Substitutions in an antibody Fv designed against ribosome-binding factor A

The target is ribosome-binding factor A from a Marinimicrobia bacterium: MKLKKSKENLRAQLPYKRTQRVGEQIQEILGEIALKYINLSPFGFVTFTSVDLSPDFHLAKVYFSVYQPKKEIQDIERELNRLTKAFKKYMGPELHIRTTPDLQFIFDESMVYHEKIEEVLNSITPRKKNDR

The starting Fv, with its heavy (H:) and light (L:) chains each numbered sequentially, is: VH: QVQLVQSGAEVKKPGASVKVSCKAFGYIFTDYAMHWVRQAPGQGLEWVGWIVPGSGITRYAQKFQGRVTMTRDTSISTAYMELSRLRSDDTAVYYCARLPARRRKSRSSWGQGTMVTVSS VL: DIQMTQSPSSVSASVGDRVTIACQASQYISNELNWYQQRPGKAPQLLIYAASNLQSGVPSRFSGSGSGTDFTLTINSLQPEDFATYYCQQEWNYPYTFGGGTKLEIK

Structure prediction before any mutation:
Amino acid sequence: MKLKKSKENLRAQLPYKRTQRVGEQIQEILGEIALKYINLSPFGFVTFTSVDLSPDFHLAKVYFSVYQPKKEIQDIERELNRLTKAFKKYMGPELHIRTTPDLQFIFDESMVYHEKIEEVLNSITPRKKNDR
Amino acid sequence: QVQLVQSGAEVKKPGASVKVSCKAFGYIFTDYAMHWVRQAPGQGLEWVGWIVPGSGITRYAQKFQGRVTMTRDTSISTAYMELSRLRSDDTAVYYCARLPARRRKSRSSWGQGTMVTVSS
Amino acid sequence: DIQMTQSPSSVSASVGDRVTIACQASQYISNELNWYQQRPGKAPQLLIYAASNLQSGVPSRFSGSGSGTDFTLTINSLQPEDFATYYCQQEWNYPYTFGGGTKLEIK
């Protein structure tokens, strides 16, 4: 069976920017930190949807979404940003770069939020389905 | 082709509320945030907030927090903005808009605007 | 909030002129800056997204440049339909703030 070409395949065919690769690594590492070390469940089900890393590697803008938020989104964003030092502390040893970037969390208002929540729910035991 | 069509002009007294509607055509309404931006007569543009129609999650500029409520009815692809405790300085044209969010999208579409006049 | 400062607030120019409009952010916004044109009585229209990308259908005499905090919109060989108000807007952090606008008037 032949797979349809995707953005992942195009990226592999072109010289790949290091900032994009490291940004994807940061996204994965932050997800693991939230699973293992920093409990975000008081906010709802938080997922990290993308990371934009600055060209000088000093700032990573971390986009997040929240399923069934337990607080106002603005409050969740504020509280996540109070945790940046803690995330950096766990993230530093996992990255293979010279400087651990500063983190800034921002709520992801993109249309992909609904699709990402469906994917996450399908990867764990479903409690309820929202058919919209 | 994306099109946003807004409700007609409104005249209100101070202290009242106004609810502006924005009906979307030509795209999947639930997939894109709907922004609200206002423009007082002769003035610049001011972002009010957004709603993600699929989830109903909202974000408001701090200046409007507590007075603005954004809602939607996904069955008719319509977003709403309600502004309460109106003051004369709320007099403005109110736009709904699909803005280019982040670097991934270049498309933008704006409603025709709804003039809201607050006068005694 | 990120303050967006446009300069000049107005400019008078003639058809055929080159016009430059500046926009400065109060903090780092990468390249997440858009430019809009608003003709009198009309809704704004997107010209440039992500600092330098020309929106489809926008004439090539428009260009944008900059990153970080300092951004520029340039109009080469000004045309009669270009007399309008121009706004920059950042989409880096909430609230998504606009510049104060630059009114481009016919001399």

All structures and binding outcomes described here are predicted rather than measured.

Trial 1. H:I57D + H:R102S + L:W92F scores below the starting design. Originally, H:Ile57 rests against Ile73 and Phe107 of the target, whose residues carry no prefix. H:Arg102 hydrogen-bonds to Ser50 and lies against Tyr63, while L:Trp92 meets Lys61 through packing and a backbone hydrogen bond. The variant cannot be placed reliably, so the cause is uncertain, although a carboxylate beside hydrophobic residues is a plausible liability.

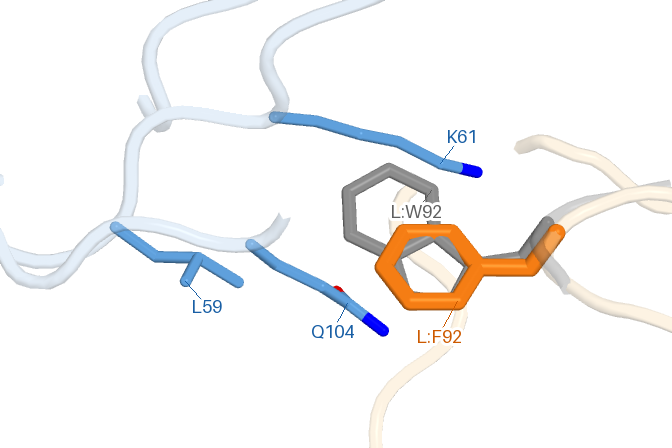
L:W92F is overlaid on the earlier pose near Leu59, Lys61 and Gln104, with the old side chain gray, the new one orange and target residues blue. Here and below, any dashes link polar atoms that lie close in one sampled model; a bond that most other predictions lack is treated as absent in the text.

Trial 2. L:N93D is predicted to destabilize the complex. L:Asn93 hydrogen-bonds to Gln104, and aspartate keeps its shape while adding charge and removing the side-chain donor. That donor may matter, but there is no dependable model of the new contacts.

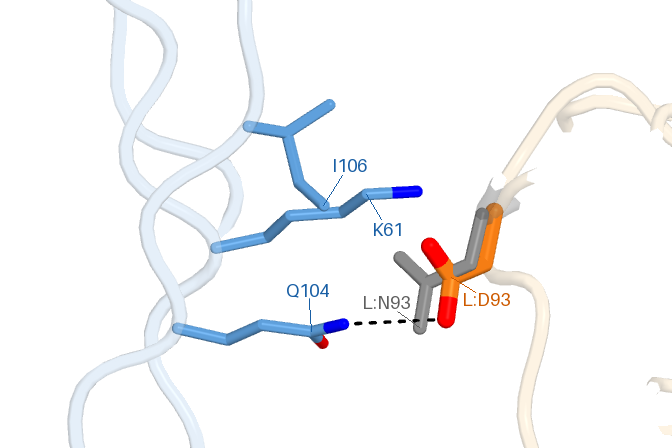
L:N93D is shown with Lys61, Gln104 and Ile106.

Trial 3. H:R102K brings a predicted loss, so the starting design remains the running best. Lysine retains the charge but lacks the flat guanidinium group, which may suit Ser50 and Tyr63 in this background. The variant's binding geometry is too uncertain to confirm this.

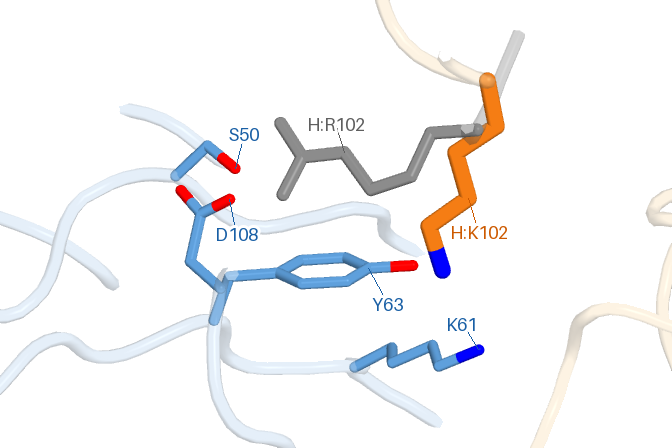
H:R102K is overlaid on the earlier pose beside Ser50, Tyr63 and Asp108.

Trial 4. H:V52L + L:W92Y + L:Y96R gives a large predicted gain and becomes the running best. Where H:Val52 only grazes Glu109, the longer leucine packs against both Phe107 and Glu109. L:Arg96 replaces tyrosine's hydrogen bond and packing at Glu109 with a salt bridge, and L:Tyr92 preserves the Lys61 contacts. Elsewhere, H:Arg103 gains contact with Ser110, while H:Ala33 leaves Glu109 and H:Ile57 leaves Phe107. Charge pairing and fuller packing are likely contributors, but their effects cannot be separated.

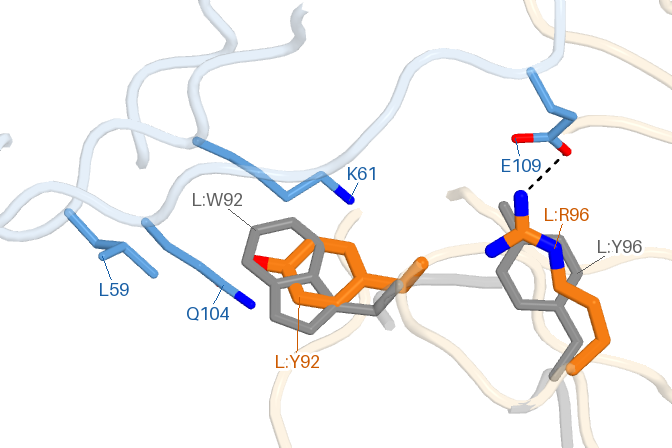
L:W92Y + L:Y96R is shown with Lys61, Gln104 and Glu109.

Trial 5. H:A101I + H:R102K + L:E32M scores above the running best and is carried forward. H:Ile101 covers Glu109 and Ser110, whereas alanine scarcely reaches Ser110. H:Lys102 keeps the Ser50 and Tyr63 contacts and forms a salt bridge with Asp108, as H:Arg103 moves from Asp108 and Ser110 to pair with Asp52. L:Met32 removes a negative charge near Asp52, at the cost of a salt bridge to Lys61 and a hydrogen bond to Tyr63. New hydrogen bonds join H:His35 to Glu109 and L:Asn93 to Lys61. Since H:R102K alone is unfavorable in trial 3, the other substitutions either outweigh it or create a setting that suits it.

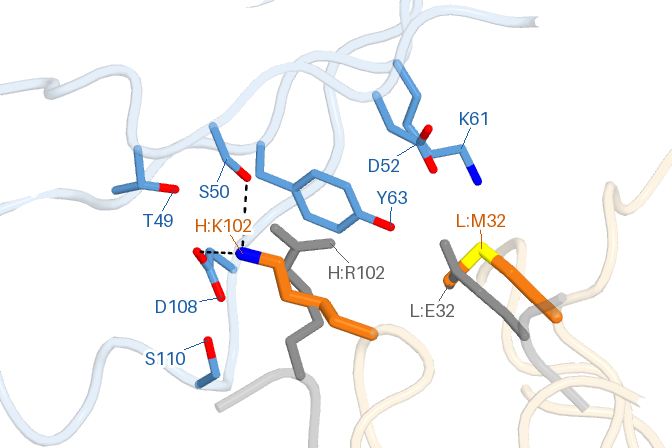
H:R102K + L:E32M is shown with Ser50, Asp52, Lys61, Tyr63 and Asp108.

Trial 6. H:L52A + H:K102R + L:M32E is expected to hurt greatly. Alanine gives up the leucine's packing against Phe107 and Glu109, and L:Glu32 returns a negative charge to the vicinity of Asp52. H:Arg102 retains most of the lysine's interactions, but the binder shifts and L:Asn93 loses its bond to Lys61. Lost packing and renewed repulsion seem the likelier causes.

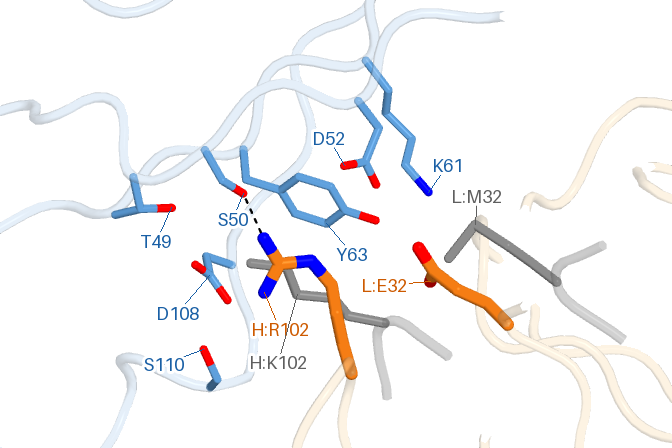
H:K102R + L:M32E is shown with Ser50, Asp52, Lys61, Tyr63 and Asp108.

Trial 7. H:I101Y is predicted to stabilize the complex and joins the running best. Tyrosine keeps the contacts with Glu109 and Ser110, extends over Asp108 and hydrogen-bonds to the backbone of Phe107. Here the gain belongs to a single substitution, probably because the ring covers more of this target loop while the hydroxyl offers a polar anchor.

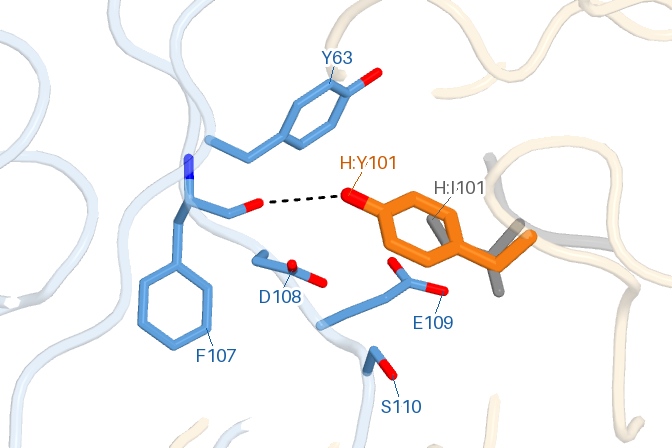
H:I101Y is shown with Phe107, Asp108, Glu109 and Ser110.

Trial 8. H:L52Y + H:R59N + H:Y101F scores far below the running best. H:Tyr52 makes only glancing contacts, suggesting that it fits poorly where leucine packs. H:Asn59 loses arginine's salt bridge to Glu77 and most of its contact with Gln74. H:Phe101 still covers the loop but has no hydroxyl for the Phe107 backbone. Hydrogen bonds from H:Trp50 to Glu109 and from the H:Tyr60 backbone to Gln74 also disappear, and no single substitution can be assigned the loss.

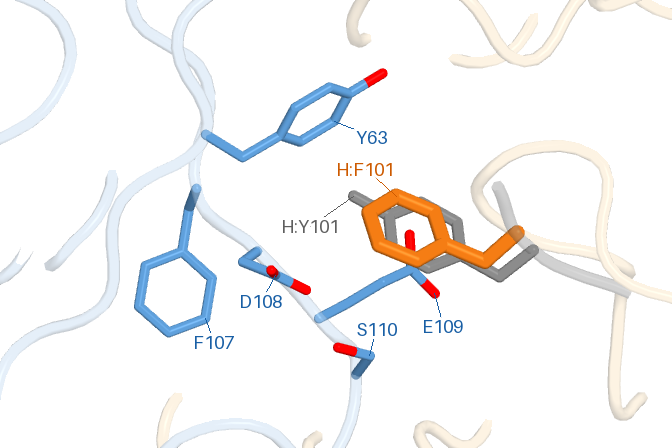
H:Y101F is shown with Tyr63 and Phe107 through Ser110.

Trial 9. H:W50A + H:L52Y + H:I57M produces a large predicted loss. Removing the H:Trp50 indole eliminates its packing against Phe107 and Glu109 and its hydrogen bond to the latter. H:Tyr52 again fails to reproduce leucine's contacts, and the H:His35 and H:Tyr60 hydrogen bonds are lost. H:Met57 reaches Ile73, Gln74 and Phe107, and L:Tyr28 meets Ser54 and Pro55, but such additions apparently cannot offset the disruption around Glu109.

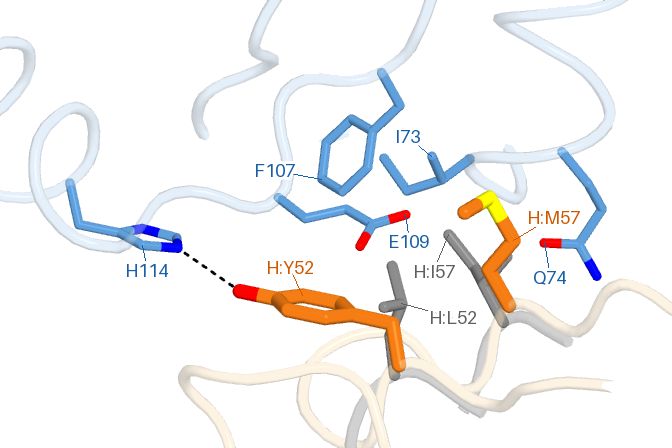
H:I57M + H:L52Y is shown near Ile73, Gln74, Phe107 and Glu109, with the old binder overlaid on the new pose.

Trial 10. H:D31N + H:Y101A + H:K102R is expected to hurt. H:Asn31 removes a like charge near Glu115 but forms no lasting contact. H:Ala101 keeps only Ser110 among tyrosine's partners, H:Arg102 holds Ser50 and Tyr63 without the Asp108 salt bridge, and H:Leu52 slips off Glu109. The reduced grip on the loop plausibly outweighs any electrostatic relief.

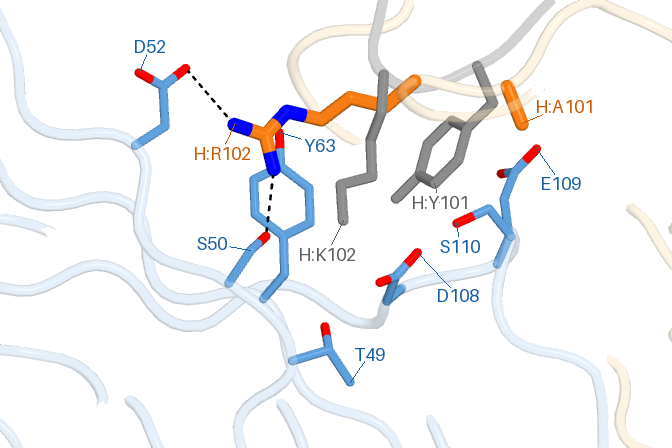
H:K102R + H:Y101A is shown with Ser50, Tyr63 and Asp108 through Ser110.

Trial 11. H:K102M + H:R103E + L:N93L is predicted to destabilize the complex severely. The substitutions remove the positive charge paired with Asp108, reverse the one paired with Asp52, and take away the amide bonded to Lys61 and Gln104. No trustworthy arrangement emerges for the variant, so lost polar complementarity is an inference from the old contacts alone.

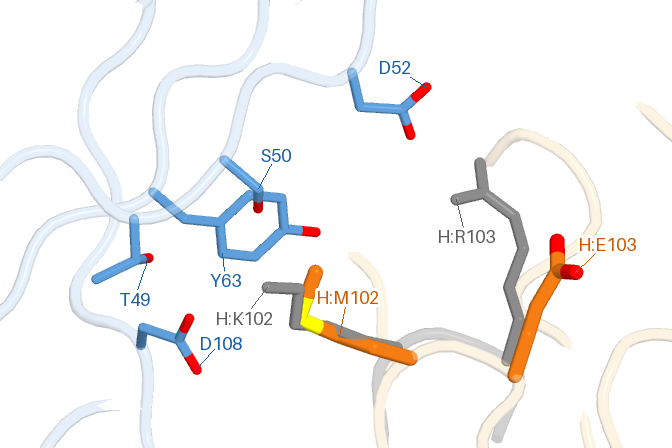
H:K102M + H:R103E is overlaid on the earlier pose near Ser50, Asp52, Tyr63 and Asp108.

Trial 12. H:T30F + H:Y101N + H:K102Y scores far below the running best. H:Phe30 trades threonine's faint contact with Met111 for packing against His114. However, H:Asn101 offers just a hydrogen bond to Glu109 in place of tyrosine's broad coverage, and H:Tyr102 abandons Ser50, Tyr63 and Asp108. The binder moves, and H:Arg103 takes over those partners while releasing Asp52. This suggests that one basic residue does not readily serve both aspartates.

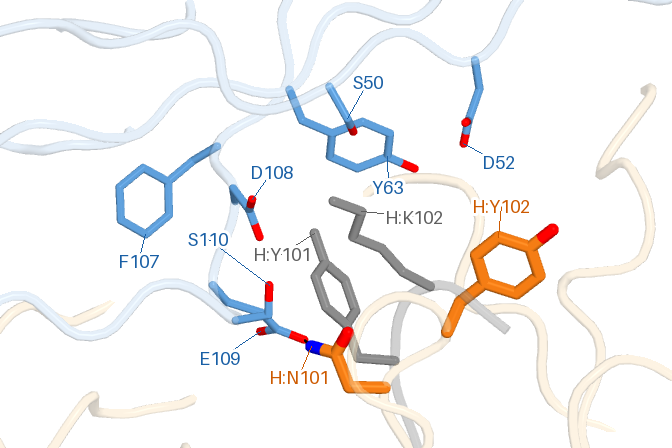
H:Y101N + H:K102Y is shown with Ser50, Asp52, Tyr63 and Phe107 through Ser110.

Trial 13. H:D31N + H:R103P + L:S30R brings a large predicted loss. Proline removes the H:Arg103 salt bridge to Asp52, although L:Arg30 supplies another, and H:Asn31 merely brushes Met111 and Glu115. H:Lys102 also loses Ser50, H:Leu52 loses Glu109 and H:Tyr60 loses Gln74. Pairing Asp52 thus appears insufficient in itself, perhaps because proline constrains the backbone of the third heavy-chain loop.

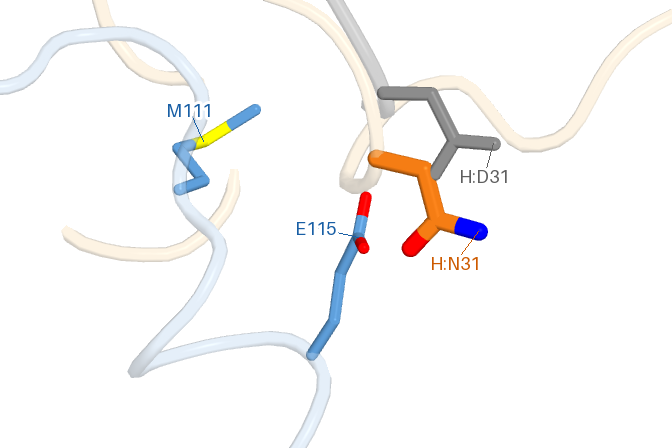
H:D31N is shown with Met111 and Glu115.

Trial 14. L:N93H is predicted to destabilize the complex. Asparagine's hydrogen bonds to Lys61 and Gln104 give way to marginal contacts with those residues and Ile106, and the H:Tyr60 bond to Gln74 is lost. Together with trial 2, this suggests that the site prefers a compact, neutral amide.

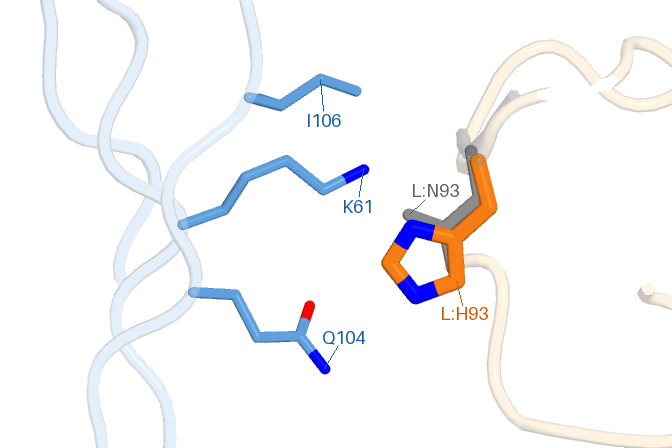
L:N93H is shown with Lys61, Gln104 and Ile106.

The overall best is the design from trial 7, which carries H:V52L + H:A101Y + H:R102K + L:E32M + L:W92Y + L:Y96R. It scores far above the starting design, and its interface is predicted with confidence. Its sequence is: VH: QVQLVQSGAEVKKPGASVKVSCKAFGYIFTDYAMHWVRQAPGQGLEWVGWILPGSGITRYAQKFQGRVTMTRDTSISTAYMELSRLRSDDTAVYYCARLPYKRRKSRSSWGQGTMVTVSS VL: DIQMTQSPSSVSASVGDRVTIACQASQYISNMLNWYQQRPGKAPQLLIYAASNLQSGVPSRFSGSGSGTDFTLTINSLQPEDFATYYCQQEYNYPRTFGGGTKLEIK

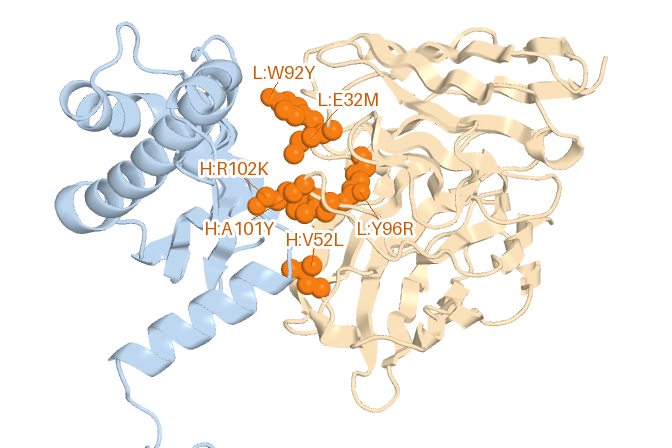
The final complex is shown with the target pale blue, the binder pale orange and the side chains that differ from the start as orange spheres.

The predictions favor a binder that surrounds the target segment from Phe107 to Ser110. Glu109 takes a positive partner, L:Arg96, and hydrogen bonds from H:His35, H:Trp50 and L:Tyr94. Packing comes from the large ring of H:Trp50, the medium aliphatic H:Leu52 and H:Tyr101, which also bonds to the target backbone. Nearby, Asp108 and Asp52 are matched by the basic H:Lys102 and H:Arg103, although the choice of lysine over arginine is not settled. On the flanks, L:Asn93 provides an amide for Lys61 and Gln104, L:Tyr92 lies against Lys61, H:Ile57 covers Ile73, and H:Arg59 pairs with Glu77.

The predictions disfavor acidic residues facing Asp52, alanine in place of H:Trp50, H:Leu52 or H:Tyr101, tyrosine in place of H:Leu52, loss of the basic pair, and replacement of L:Asn93. Single substitutions directly support H:Tyr101 and L:Asn93, while the remaining preferences are inferred from combined substitutions and modelled contacts.